Client: The target is the putative DNA-binding transcriptional regulator AlpA from Actinomycetes, possibly just one domain of it.

Target sequence: MPRSTMVKRPVVAKAVHDGPEEFLTLAEFCKALKISRQTFYDWRQKGTAPTCHVLPNRQIRIALADYKTWLNERKDVA

Starting nanobody, numbered sequentially along its chain: EVQLVESGGGLVQPGGSLTLSCAASGFSVSTNMMAWYRQAPGKKRELVAGITSLGKRFYMDSVKGRFTISRDNAKNSVYLQMNSLRAEDTAVYYCARITVDRSRGYKLTFSWGQGTLVTVSS

Consultant: Every structure and outcome here is a computational prediction about the interface, not a measurement.

Client: In the first round, the binder's Phe110, in CDR3, rests against target Arg74, Lys75 and Asp76. How's binding affected by F110K?

Consultant: Negatively, by prediction. Lys110 keeps touching Asp76 and makes backbone hydrogen bonds involving target Leu71, Arg74 and Asp76, but binder Tyr37 and Arg45 lose their hold on target Lys75. The polar bonds probably cannot replace the packing around the ring. The start remains the working design.

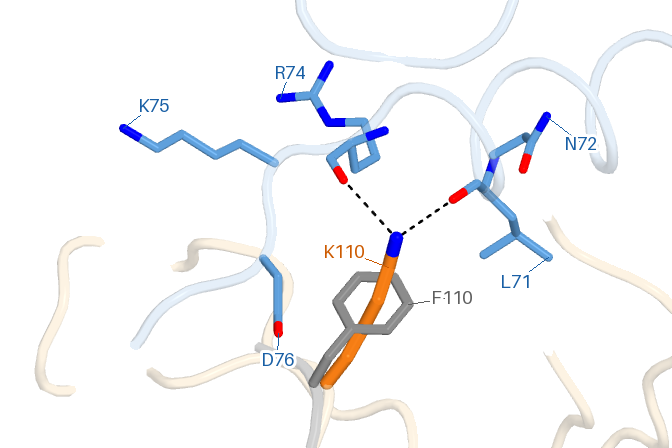
F110K, with the old side chain gray, the new one orange, and target Leu71, Arg74, Lys75 and Asp76 blue. In every panel, a dashed line is a polar contact in that particular model; the text counts only contacts that most of the models share.

Client: Binder Phe58, in CDR2, lies against Leu64, Tyr67, Lys68 and Leu71 on a target helix. After F58M/F110N, which also replaces the ring beside target Lys75, does the binder bind more or less avidly?

Consultant: Far less avidly, the predictions suggest. The variant cannot be placed reliably, so its contacts are unknown. Losing both rings plausibly removes too much packing, though neither replacement can take the blame alone.

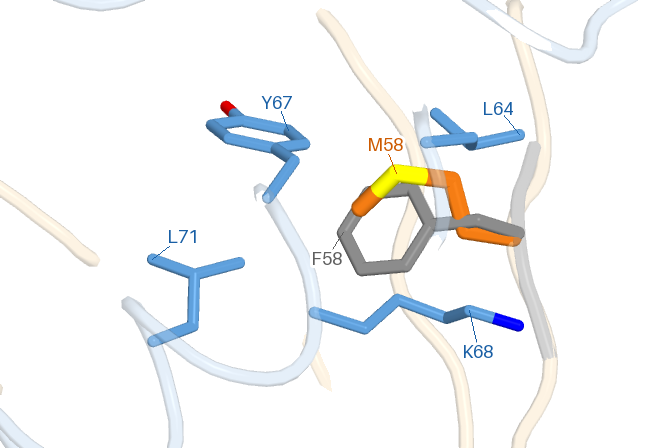
F58M laid onto the earlier design's pose, beside target Leu64, Tyr67, Lys68 and Leu71.

Client: F58W/R102Y enlarges the ring on that helix and replaces CDR3's Arg102, which grazes target Lys34. Is this variant predicted to be the better binder?

Consultant: No, predicted far worse, again without a dependable binding arrangement. Tryptophan may be too bulky against the helix, but this round cannot separate the replacements.

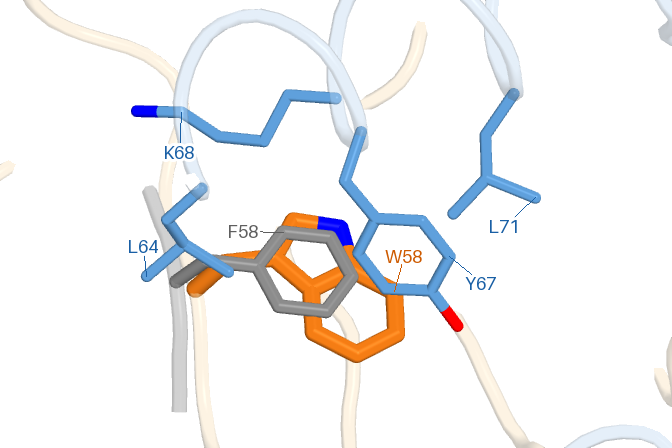
F58W beside target Leu64, Tyr67, Lys68 and Leu71.

Client: In CDR3, Val100 meets target Leu33, Ile35 and Trp43, while Leu108 meets target Trp70 and Arg74. Does V100F/L108M weaken or strengthen binding?

Consultant: It greatly weakens predicted binding, and the modelled complex is too uncertain to read. Both side chains stay hydrophobic, so shape presumably matters at one or both sites.

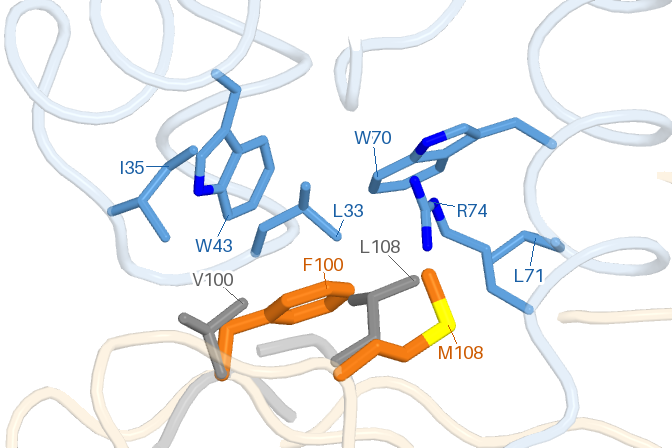
V100F/L108M among target Leu33, Ile35, Trp43, Trp70 and Arg74.

Client: Binder Met33, in CDR1, touches target Tyr67 and Leu71. True or false: relative to the working design, M33D would favor binding.

Consultant: False; predicted binding is about the same, so methionine stays. Asp33 touches target Ala32 and hydrogen-bonds to Tyr67. Binder Thr52 loses Ala32, while binder Lys56 gains a salt bridge to target Glu28 and a hydrogen bond to the Phe23 backbone. Gains and losses may cancel.

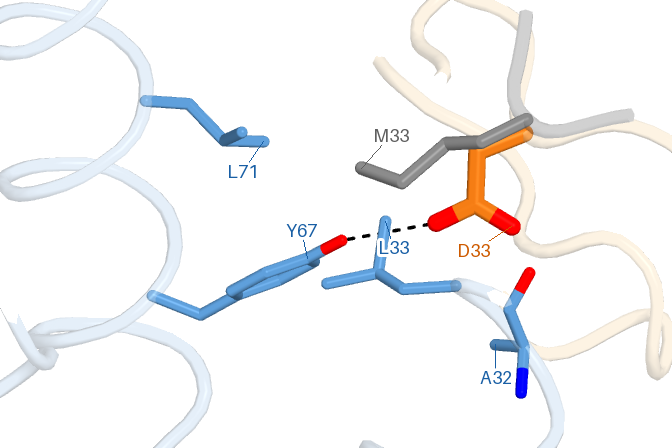
M33D beside target Ala32, Leu33, Tyr67 and Leu71.

Client: CDR2's Lys56 lies against target Leu24 and Leu64, and CDR3's Lys107 has no lasting contact. Tell me plainly whether K56I/K107R helps or harms binding.

Consultant: It helps, as modelled, and becomes the working design. Ile56 fits against target Leu24 and Glu28, while Arg107 touches target Ala78 and hydrogen-bonds to its backbone. Isoleucine may suit the nonpolar Leu24, and arginine offers more hydrogen-bond donors. Either could account for the gain.

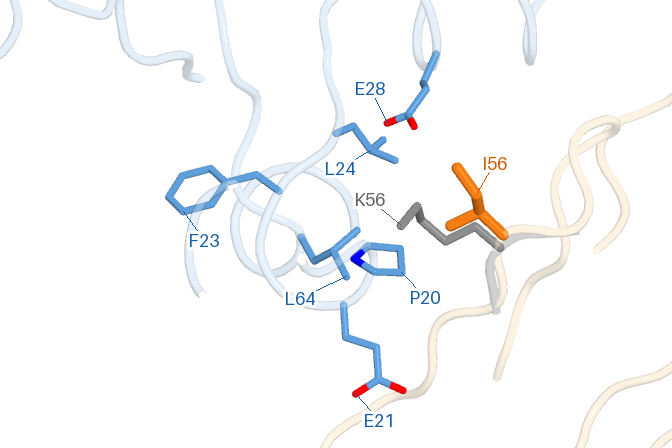
K56I near target Phe23, Leu24, Glu28 and Leu64.

Client: Binder Ser53, in CDR2, only brushes target Lys31 and Ala32. How's binding affected by S53P?

Consultant: It isn't, really, in the predictions. Pro53 settles against Ala32, while binder Met33 loses target Leu71, perhaps an even trade. The working design keeps serine.

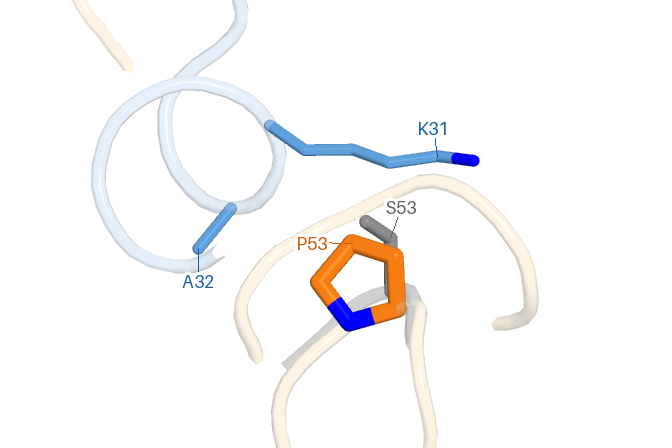
S53P beside target Lys31 and Ala32.

Client: Its neighbor Leu54 contacts target Glu28 and Lys31. After L54W, does the binder bind more or less avidly?

Consultant: Less avidly, it seems from the model. Trp54 lies on target Lys31 and Ala32, while binder Ile56 loses target Leu24 and binder Arg107 loses its hydrogen bond to Ala78. The large ring may nudge the binder out of position, and leucine stays.

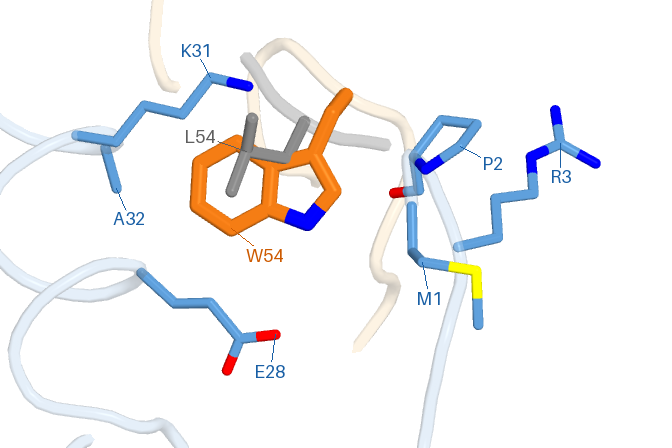
L54W with target residues including Glu28, Lys31 and Ala32.

Client: Back to binder Met33, which still touches target Tyr67 and Leu71. Is the M33L variant predicted to be the better binder here?

Consultant: Yes, predicted better, and it joins the working design. The leucine only skims target Ala32, Leu33, Tyr67 and Leu71, so the contacts don't explain the gain. Possibly a less flexible nonpolar side chain costs less to hold in place.

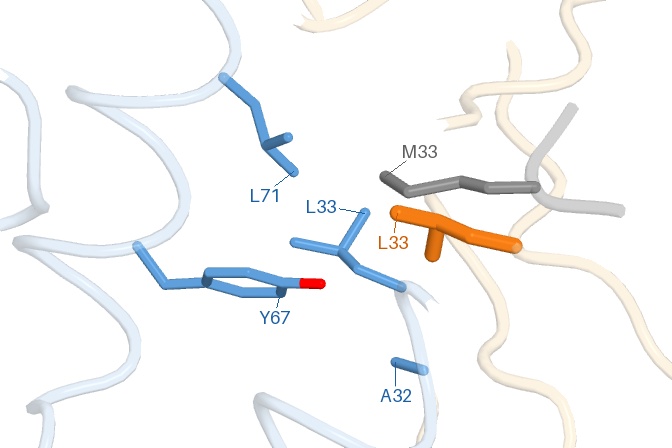
M33L beside target Ala32, Leu33, Tyr67 and Leu71.

Client: Binder Val100 sits among target Leu33, Ile35 and Trp43. Does V100I weaken or strengthen binding?

Consultant: It weakens computed binding, so valine stays. Ile100 keeps the same partners, and binder Arg102 gains a hydrogen bond to the target's Lys34 backbone, but binder Tyr106 loses its backbone hydrogen bond to Trp43. Even one extra carbon may shift the loop in a snug site.

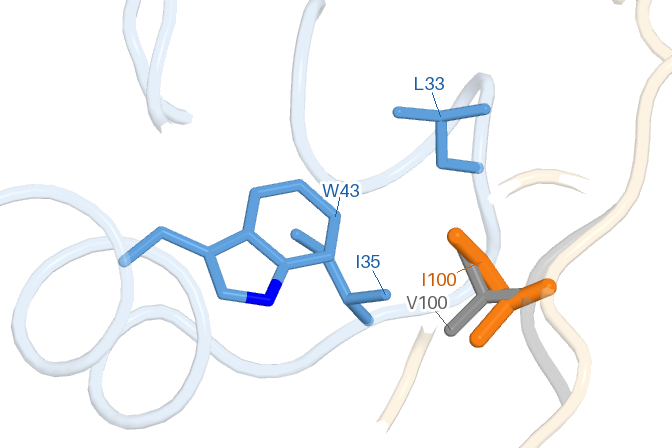
V100I among target Leu33, Ile35 and Trp43.

Client: Binder Ser53 lightly touches target Lys31 and Ala32, and CDR3's Gly105 has no consistent partner. True or false: S53Q/G105D would favor binding over the working design.

Consultant: False; it is expected to disfavor binding and is set aside. Gln53 touches target Lys31 and hydrogen-bonds to its backbone, and Asp105 forms a salt bridge with target Lys46. Those gains don't explain the decline. Stripping water from polar groups, or losing glycine's backbone freedom, might outweigh them.

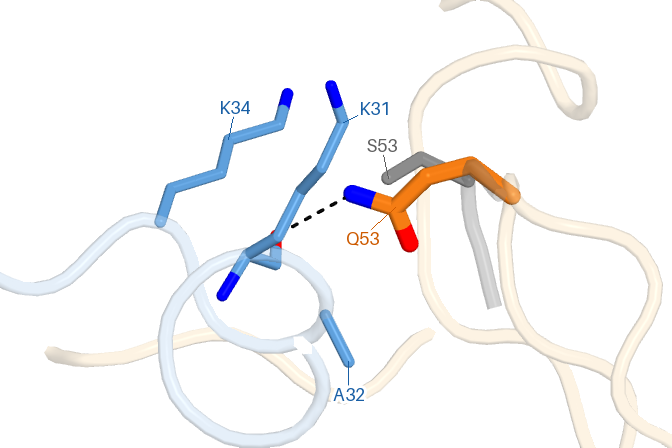
S53Q beside target Lys31, Ala32 and Lys34.

Client: S28T/S53P/R57T/T109K spans all three binder loops. Ser53 grazes target Lys31 and Ala32, while Ser28, Arg57 and Thr109 make no stable contact. Plainly, does it help or harm binding?

Consultant: It helps predicted binding, and all four enter the working design. Pro53 rests on target Ala32, Thr57 brushes target Glu22 and Leu64, and Thr28 and Lys109 find no regular partner. Binder Leu33 now packs against Ala32 and binder Arg102 bonds to the Lys34 backbone, though binder Leu54 loses Glu28. S53P alone was neutral on an earlier design, so the gain may need the other replacements or the new context.

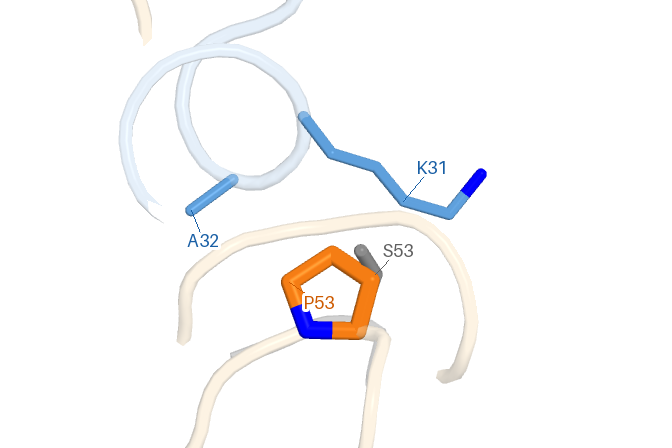
S53P next to target Lys31 and Ala32.

Client: Binder Arg102 now has that hydrogen bond to target Lys34. How's binding affected by R102Y alone?

Consultant: Hardly at all, as computed, and arginine stays. Tyr102 also bonds to the Lys34 backbone, so the charge seems dispensable. This points toward tryptophan as the trouble in F58W/R102Y, although the surrounding design differs.

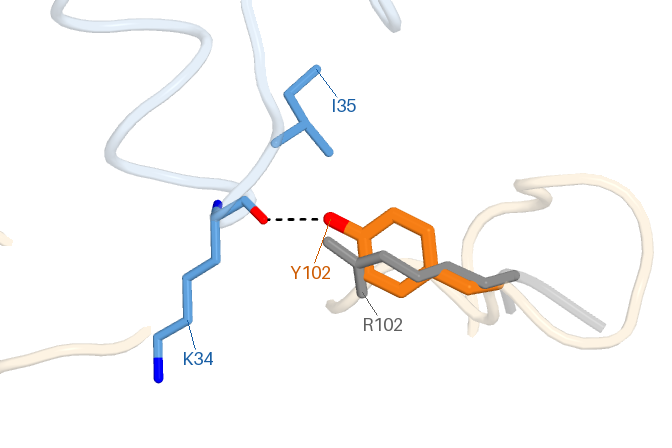
R102Y beside target Lys34 and Ile35.

Client: CDR2's Thr52 sits against target Ala32. After T52Y, does the binder bind more or less avidly?

Consultant: Much less avidly, by prediction, so threonine stays. Tyr52 reaches target Leu24, Ala32 and Tyr67 and hydrogen-bonds to Tyr67, but binder Leu33 loses Ala32. Despite its added contacts, the ring probably crowds a space suited to something small.

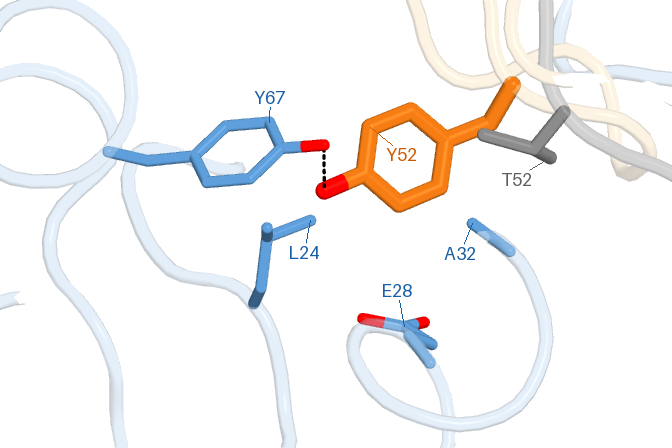
T52Y among target Leu24, Glu28, Ala32 and Tyr67.

Client: CDR3's Tyr106 leans on target Thr39 and Trp43. Is the Y106F variant predicted to be the better binder?

Consultant: No, predicted comparable, and tyrosine is kept. Phe106 holds both contacts, suggesting that the ring does the work and the hydroxyl adds little.

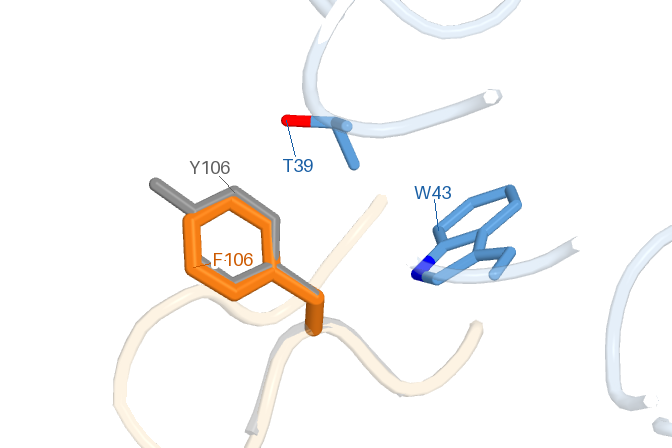
Y106F beside target Thr39 and Trp43.

Client: Binder Leu54 touches target Lys31, and binder Val100 still meets target Leu33, Ile35 and Trp43. Does L54Y/V100Y weaken or strengthen binding?

Consultant: It weakens modelled binding and is not kept. Tyr54 contacts target Glu28 and Lys31, while Tyr100 keeps Ile35 and Trp43 but loses target Leu33. Binder Tyr106 trades target Thr39 for Lys46. Binder Arg102 loses its bond to target Lys34, although binder Arg97 also escapes that lysine's like charge. Bulk may displace CDR3, but larger residues at either position were already unfavorable alone, so both could contribute.

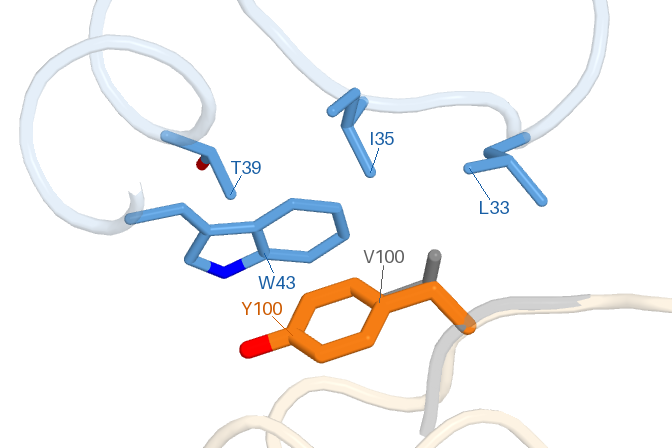
V100Y, with the old binder laid onto the new pose, near target Leu33, Ile35, Thr39 and Trp43.

Client: Binder Leu33 rests against target Ala32. True or false: relative to the working design, L33N would favor binding.

Consultant: False; it is predicted to disfavor binding strongly. Asn33 keeps Ala32 and hydrogen-bonds to target Tyr67, which may not repay burying a polar group in nonpolar surroundings. Aspartate made the same contacts without a net penalty, but it was compared with methionine and may have been helped by binder Lys56, since replaced.

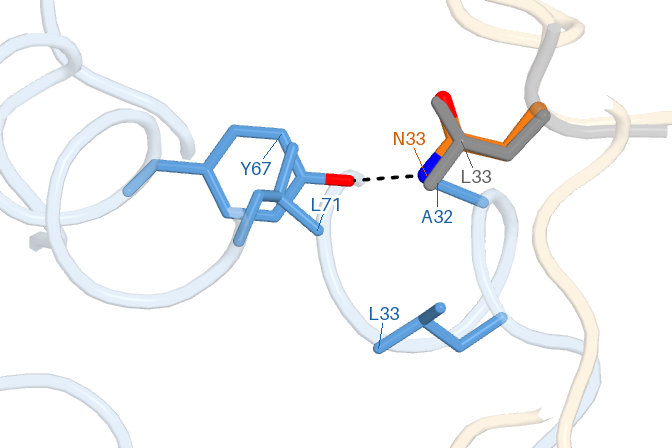
L33N beside target Ala32, Leu33, Tyr67 and Leu71.

Client: Which design comes out best overall?

Consultant: The working design carrying S28T/M33L/S53P/K56I/R57T/K107R/T109K. It is predicted to bind far better than the start, with a confidently modelled interface.

Its sequence: EVQLVESGGGLVQPGGSLTLSCAASGFTVSTNLMAWYRQAPGKKRELVAGITPLGITFYMDSVKGRFTISRDNAKNSVYLQMNSLRAEDTAVYYCARITVDRSRGYRLKFSWGQGTLVTVSS

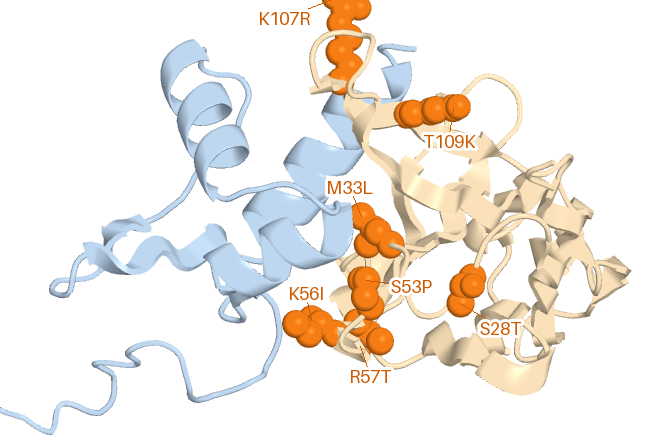
The whole final complex, with the target pale blue, the binder pale orange and the side chains that differ from the start as orange spheres.

Client: What does this target want from a binder?

Consultant: The predictions favor closely fitted nonpolar side chains. Binder Phe58 covers the target helix from Leu64 to Leu71, Phe110 lies on target Arg74 and Lys75, and Leu108 meets target Leu33, Trp70 and Arg74. Beside target Trp43, they favor a small valine at binder position 100 and accept tyrosine or phenylalanine at 106. Around target Leu24 to Ala32, they favor binder Leu33, a compact Thr52 and Leu54. Binder Ile56 and Arg107 are supported only as a pair, and Pro53 only within its group of four.

The framework adds hydrogen bonds from Tyr37, Arg45 and Leu47 to target Leu71, Lys75 and Asn72 respectively, plus a salt bridge from Asp61 to target Lys68, though no round tests these positions.

The predictions argue against extra bulk at binder positions 52, 54 and 100, and probably 58, as well as lysine in place of the ring at 110 and asparagine at 33. Several variants gain hydrogen bonds or a salt bridge yet fare worse, so preserving the fit appears to matter more than adding polar contacts.